Variants of a minibinder against a bacterial cupin type-2 domain-containing protein

The target was a cupin type-2 domain-containing protein from bacteria.

Target sequence: MAEMRHAKVSELKVKHKSEQEGYEYYKRDFVPRGHADKSMVSIYEIPPLKAAYPYHYHIKNEETFYIISGEGILKTPDGERKVTAGDLLFFPADRNGAHKLVNTSAAETLVYIDFDVVHDLDVAVYPESDKIGIWGKDVNKVFRLGDEVDYYDGE

Starting binder sequence: KKKVKSMKLSKSIRRVAAKNLRKQAKKAAKEGSTPRRRALIKRSIKYTKLMMRNTDAAGEDGDPDAGADMADLQDLLALLQAVQAELERQAQ

This is the structural model for those sequences.
Amino acid sequence: MAEMRHAKVSELKVKHKSEQEGYEYYKRDFVPRGHADKSMVSIYEIPPLKAAYPYHYHIKNEETFYIISGEGILKTPDGERKVTAGDLLFFPADRNGAHKLVNTSAAETLVYIDFDVVHDLDVAVYPESDKIGIWGKDVNKVFRLGDEVDYYDGE
Amino acid sequence: KKKVKSMKLSKSIRRVAAKNLRKQAKKAAKEGSTPRRRALIKRSIKYTKLMMRNTDAAGEDGDPDAGADMADLQDLLALLQAVQAELERQAQ
Repeated sequence: MAEMRHAKVSELKVKHKSEQEGYEYYKRDFVPRGHADKSMVSIYEIPPLKAAYPYHYHIKNEETFYIISGEGILKTPDGERKVTAGDLLFFPADRNGAHKLVNTSAAETLVYIDFDVVHDLDVAVYPESDKIGIWGKDVNKVFRLGDEVDYYDGE
Repeated sequence: KKKVKSMKLSKSIRRVAAKNLRKQAKKAAKEGSTPRRRALIKRSIKYTKLMMRNTDAAGEDGDPDAGADMADLQDLLALLQAVQAELERQAQ
């Protein structure tokens, strides 16, 4: 049973990821994966000229961003648009929710809060690299879609 | 043979970022050397090279704007390198 939680953003533990050129974030988990049945809530800080994630959409999870500060460009199926502080961004759980958010400032951090409706199992689709990611309790793997096999292959 | 992996940057993202980098480079040159400003210029050089790799790939895919975009990025890189040298000189 999840409990009520109250914290200042500055008190939240920071996770830093910077494993791939162009991708970097600092993430503060307020409602982390596994804490609640249906929700994840995190604060992201994206350094100048970085993105947190490649262009993707989810099959199950829904995402909502609120831009706290900074600016960037958001890519969606409908094109690209500038985003700034005060913007709300909703990404449905289908191809219309595909997105990539890039901090295009050379100097300022892009800060947003990410409210997610989550599921025990989800699939992320990465249209620019022809991949899917399966994100579940016992499976956390990424596959190239071009490597499909017949159902009975190997049986 | 393998290609160098690079974050994919659309043409519009590259153009907005190039404009922002140029603005920040000119500002840094005017305001003078600090550790923060030197780091900003170093980051900007690295990102300009990333944009150049993306622009080169777009040219290989037939984008008619790739030549002009590359020339602009080469000019930006030269500006950034000149600012870097000046800020490093001021720091000594």

All structures and effects on binding described here were computed predictions, plausible perhaps, but not measurements.

Trial 1. The replacement L50D put aspartate in binder helix 2, at a leucine that had no consistent contact with the target. It was predicted to destabilize the complex severely, and the starting design remained the parent. The variant could not be placed reliably on the target. Lost contacts did not explain this, but the new charge may have disturbed the binder's fold or repelled nearby target E21.

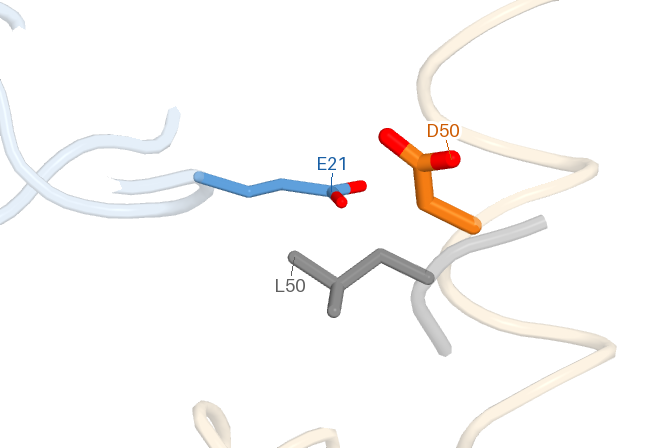
L50D near target E21, with the old side chain in gray, the new one in orange and the target in blue. Dashes in these pictures mark polar contacts in a single prediction; the text counts only contacts that most of the models share.

Trial 2. Binder Y47, in helix 2, lay against target L49 and was changed to leucine (Y47L). Predicted affinity was much lower, and the replacement was dropped. No dependable binding arrangement emerged, which suggested that a branched aliphatic side chain could not stand in for the ring in this parent.

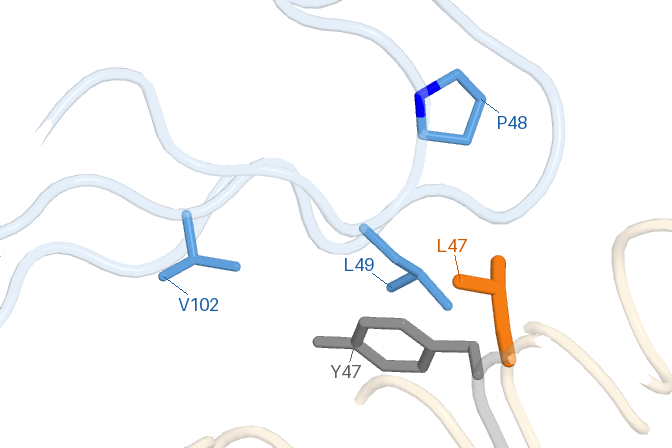
Y47L with target P48, L49 and V102.

Trial 3. Y47G removed the same side chain from its place against target L49 altogether. The modelled interaction became far weaker, so tyrosine stayed. The binder's position was again uncertain. This parent may have depended on the packing at position 47, and glycine may also have loosened the helix.

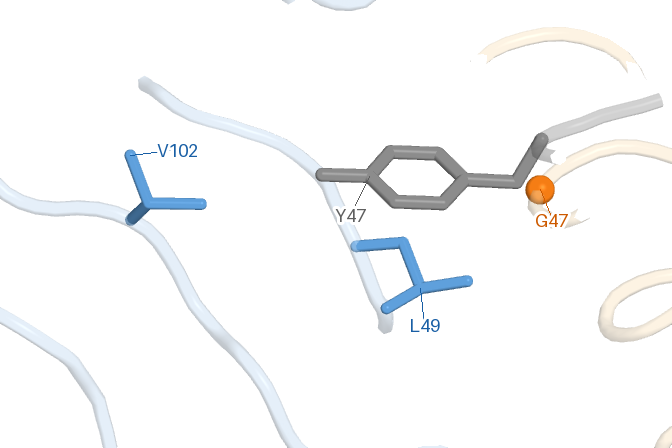
Y47G with target L49 and V102.

Trial 4. R53P replaced a helix 2 arginine that formed a salt bridge with target E21. It was predicted to be strongly deleterious and was not kept. The model gave no trustworthy complex. Proline cannot pair with glutamate and tends to break helices, and either effect could have been responsible.

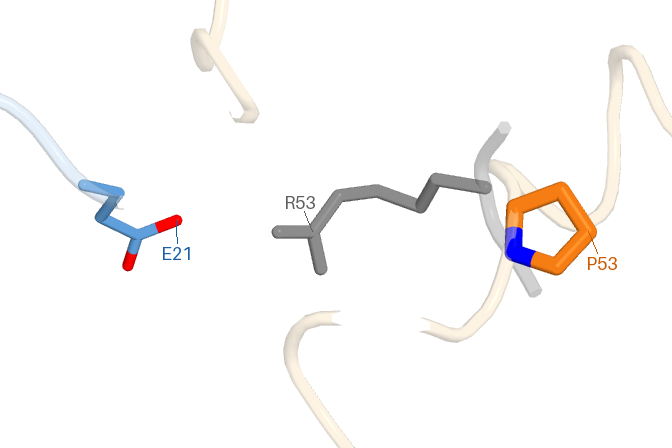
R53P with target E21.

Trial 5. In binder helix 1, L21 touched target L49 and A106, and L21I exchanged it for its isomer. Predicted affinity was much higher, and this variant became the parent. I21 retained only the contact with L49, while binder V16 gained one with target T104. The different branching may have let helix 1 settle more favorably, although these modest shifts did not fully explain so large an effect.

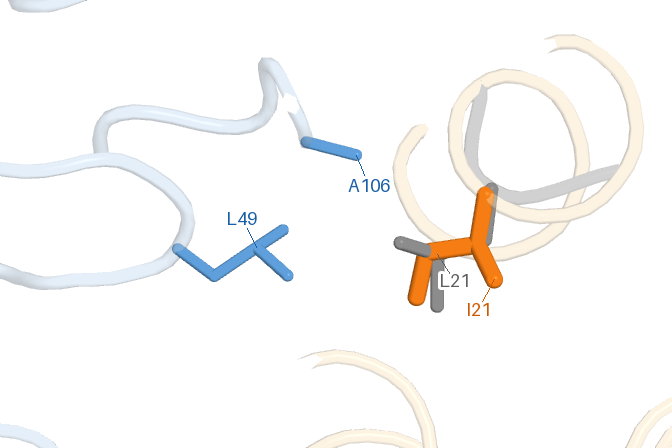
L21I with target L49 and A106.

Trial 6. R43I replaced a helix 2 arginine that rested on target P48 and hydrogen-bonded to the backbone of target A106. It was predicted to be neutral, and the parent was retained. I43 touched target L49 instead. Binder L40 took up the contact with P48, and binder R36 formed a hydrogen bond to the backbone of target A107, which probably offset the losses.

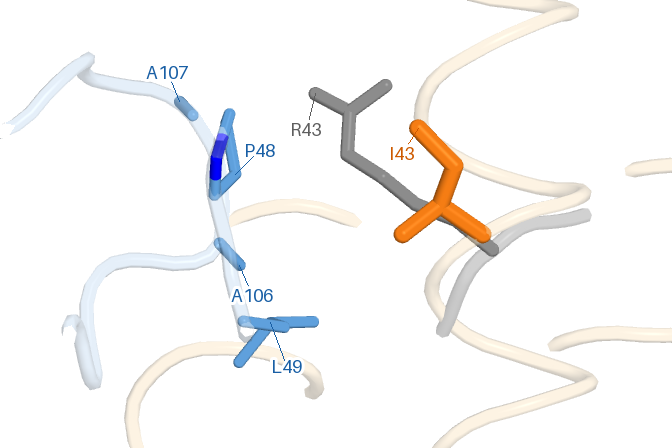
R43I with target P48, L49, A106 and A107.

Trial 7. Binder I13, in helix 1, sat against the target strand residues I73, E80 and V102 and was changed to histidine (I13H). This was expected to reduce affinity sharply and was discarded. H13 reached only V102, and a new hydrogen bond from binder N20 to target E71 did not compensate. The flat, polar ring was probably a poor match for this largely nonpolar patch.

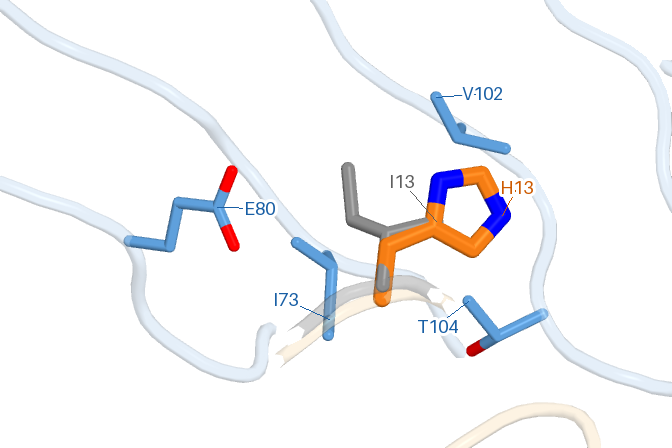
I13H with target I73, E80, V102 and T104.

Trial 8. M7R altered a binder loop methionine that contacted target G22, Y23 and K100. The modelled interaction weakened greatly, and methionine was kept. R7 touched G22 alone. The site appeared to need an uncharged side chain able to lie along the tyrosine ring and the lysine's hydrocarbon stem, and the charge of K100 may also have repelled arginine.

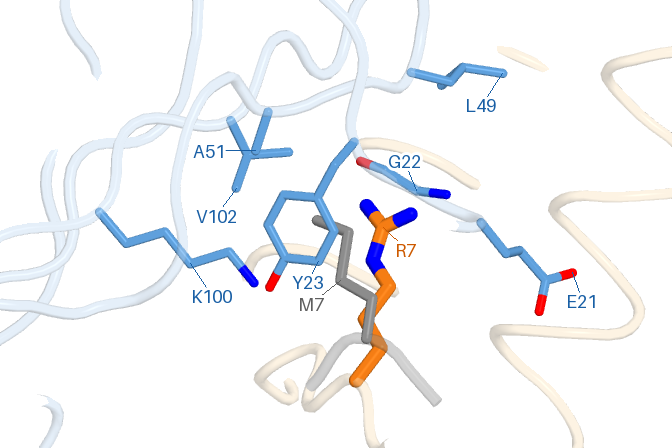
M7R with surrounding target residues, including G22, Y23 and K100.

Trial 9. A17M lengthened a helix 1 alanine that only grazed target L49 and T104. It was predicted to stabilize the complex and was carried forward. M17 packed against both residues, apparently filling space that alanine had left open. In helix 2, binder K46 gained contact with target E21, and binder Y47 now touched target G22 and hydrogen-bonded to its backbone.

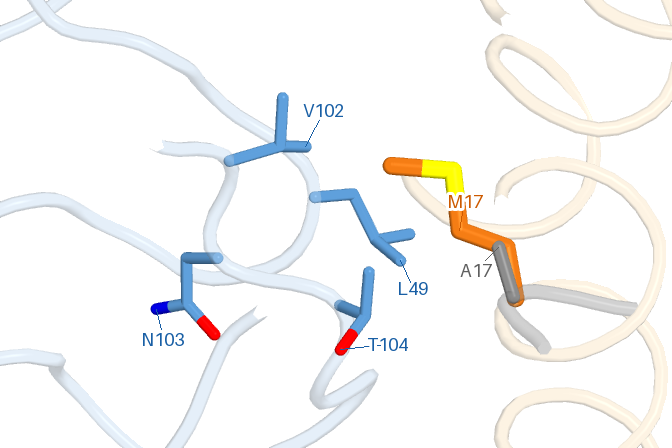
A17M with target L49, V102, N103 and T104.

Trial 10. Y47M replaced the tyrosine that, in the new parent, contacted target G22, L49 and K50 and bonded to the G22 backbone. Predicted affinity was higher, and the replacement was adopted. M47 touched only L49. Binder L40 gained contact with target A106, while binder K46 lost its packing against target E21. The contacts did not account for the gain, though a flexible side chain may have fitted more easily once binder I21 and M17 also met L49.

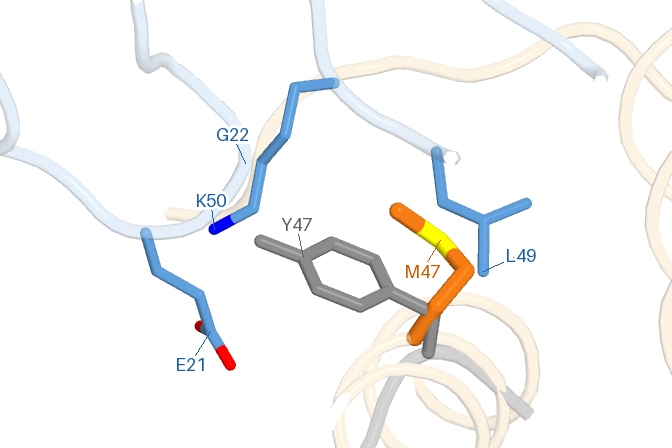
Y47M with target E21, G22, L49 and K50.

Trial 11. Binder R43, which lay against target P48, was changed to lysine (R43K), preserving the charge. The modelled interaction was about as strong as before, and arginine stayed. K43 formed a salt bridge with target E24, and binder L40 shifted from target A106 to P48. As with isoleucine here, one set of contacts seemed to have been traded for another of similar worth.

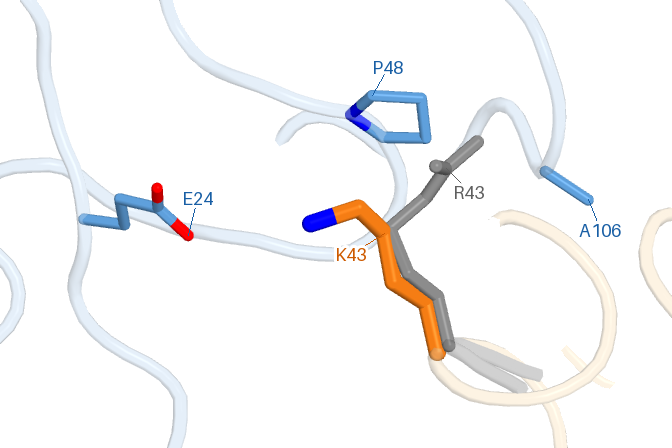
R43K with target E24, P48 and A106.

Trial 12. M47G removed the helix 2 side chain that leaned on target L49. Predicted affinity was essentially unchanged, and the parent kept methionine. G47 scarcely reached L49, binder M7 gained contact with target A51, and binder L50 lost contact with target E21. The contrast with glycine in trial 3 suggested that I21 and M17, both acquired since then, had made the interface less reliant on position 47.

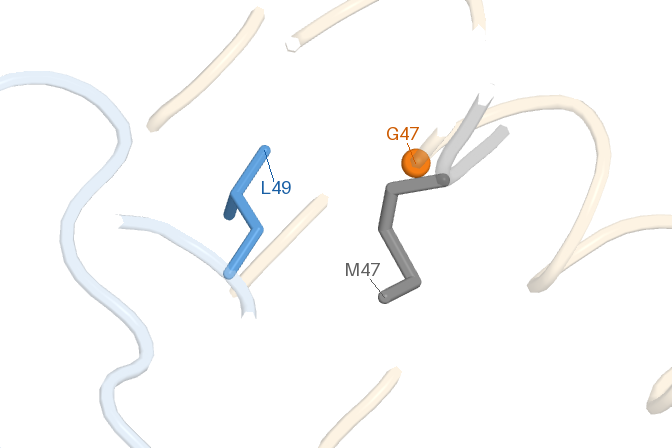
M47G with target L49.

Trial 13. Q24F placed phenylalanine in helix 1, where glutamine had touched the target loop residues A106 and A107. It was expected to enhance affinity, and the variant became the parent. F24 contacted the same alanines, whose methyl groups probably suited a nonpolar ring better than an amide. Binder L40 moved from target A106 to P48, and binder R43 formed a salt bridge with target E24 while approaching the like charge of target K50.

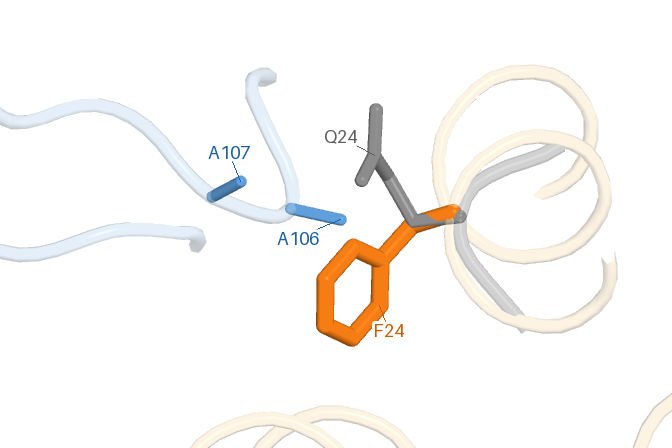
Q24F with target A106 and A107.

Trial 14. V16L enlarged a helix 1 valine that was in contact with target I73 and T104. The replacement was predicted to be neutral and was not adopted. L16 kept both partners, but binder I13 lost contact with target V102, as did binder R43 with target P48. The extra bulk seemed to be accommodated at some cost to packing elsewhere.

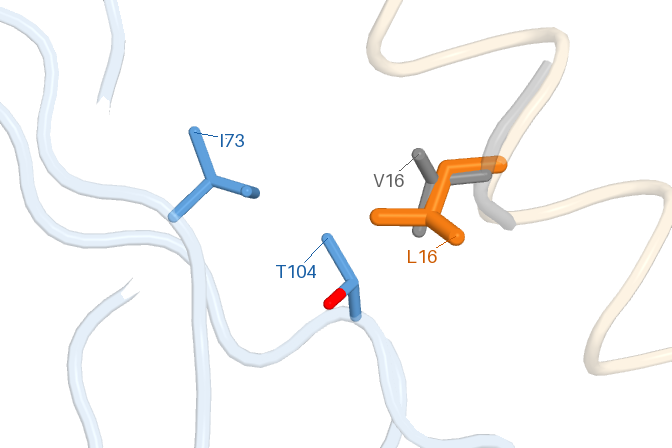
V16L with target I73 and T104.

Trial 15. K8E reversed the charge of a binder loop residue that touched target E128 and hydrogen-bonded through its backbone to target K100. Predicted affinity hardly moved, and lysine was retained. E8 preserved the hydrogen bond, although its charge now lay near that of E128. The position probably contributed mainly through its backbone.

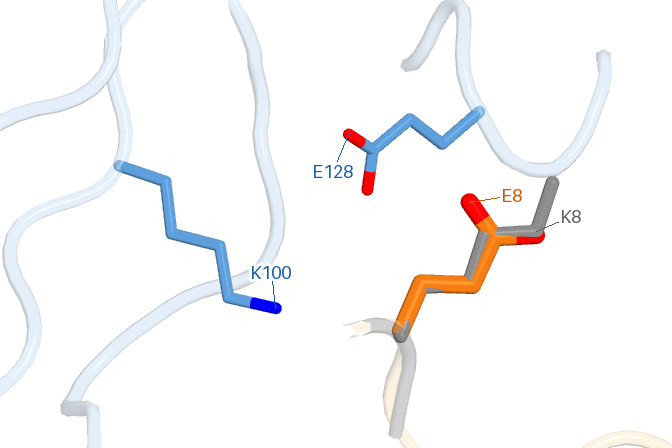
K8E with target K100 and E128.

Trial 16. K46R exchanged one basic residue for another at a helix 2 position that only brushed target E21. The modelled interaction was of similar strength, and the parent stood. R46 was just as marginal a partner for E21, so the position was likely too peripheral for this conservative change to matter.

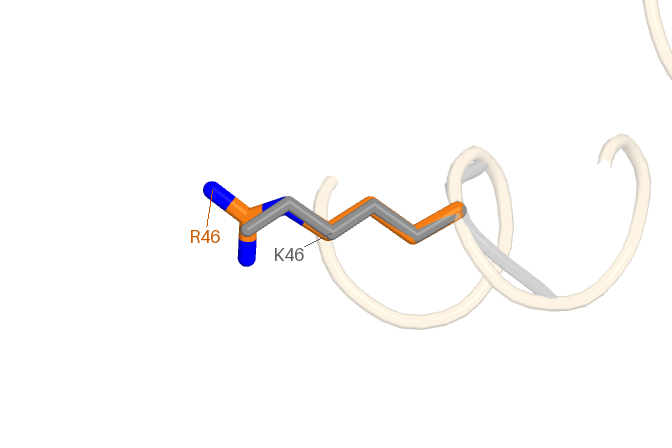
K46R, with no target residue close enough to be drawn.

The best design carried L21I, A17M, Y47M and Q24F. Its predicted affinity was much higher than that of the starting design, and its interface was modelled with confidence.

Final binder sequence: KKKVKSMKLSKSIRRVMAKNIRKFAKKAAKEGSTPRRRALIKRSIKMTKLMMRNTDAAGEDGDPDAGADMADLQDLLALLQAVQAELERQAQ

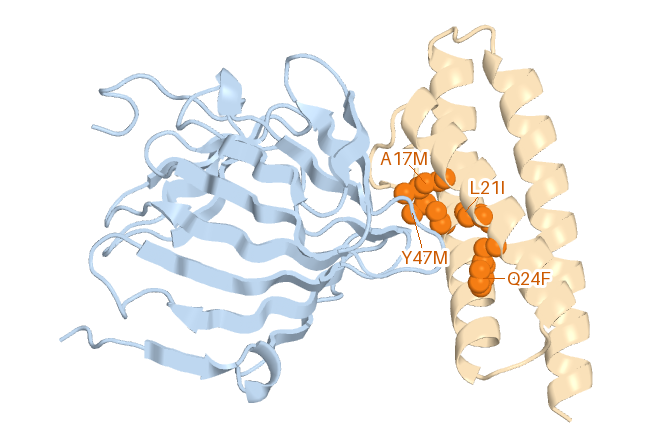
The whole final complex, with the target in pale blue, the binder in pale orange and the side chains that differ from the start as orange spheres.

Overall, the predictions favored a largely nonpolar face on binder helix 1. This meant isoleucine at position 13 against target I73, E80 and V102, methionine at 17 reaching target L49 and T104, isoleucine rather than leucine at 21 against L49, and phenylalanine at 24 over target A106 and A107. Valine or leucine served at 16. In the binder loop, they favored methionine at 7 against target G22, Y23 and K100, whereas position 8 bonded through its backbone with either charge. Hydrogen bonds from binder S10 and S12 to target E80, and from binder N20 to the backbone of target T104, bordered this face, but those positions were not varied.

On binder helix 2, the predictions favored keeping R53 opposite target E21, although only proline was compared with it. Position 47 did well with methionine, and tolerated even glycine, once I21 and M17 were present. The replacements tried at 43 and 46 made little difference. The predictions argued against histidine at 13, arginine at 7, aspartate at 50 and proline at 53, and against leucine or glycine at 47 while helix 1 still had its starting sequence.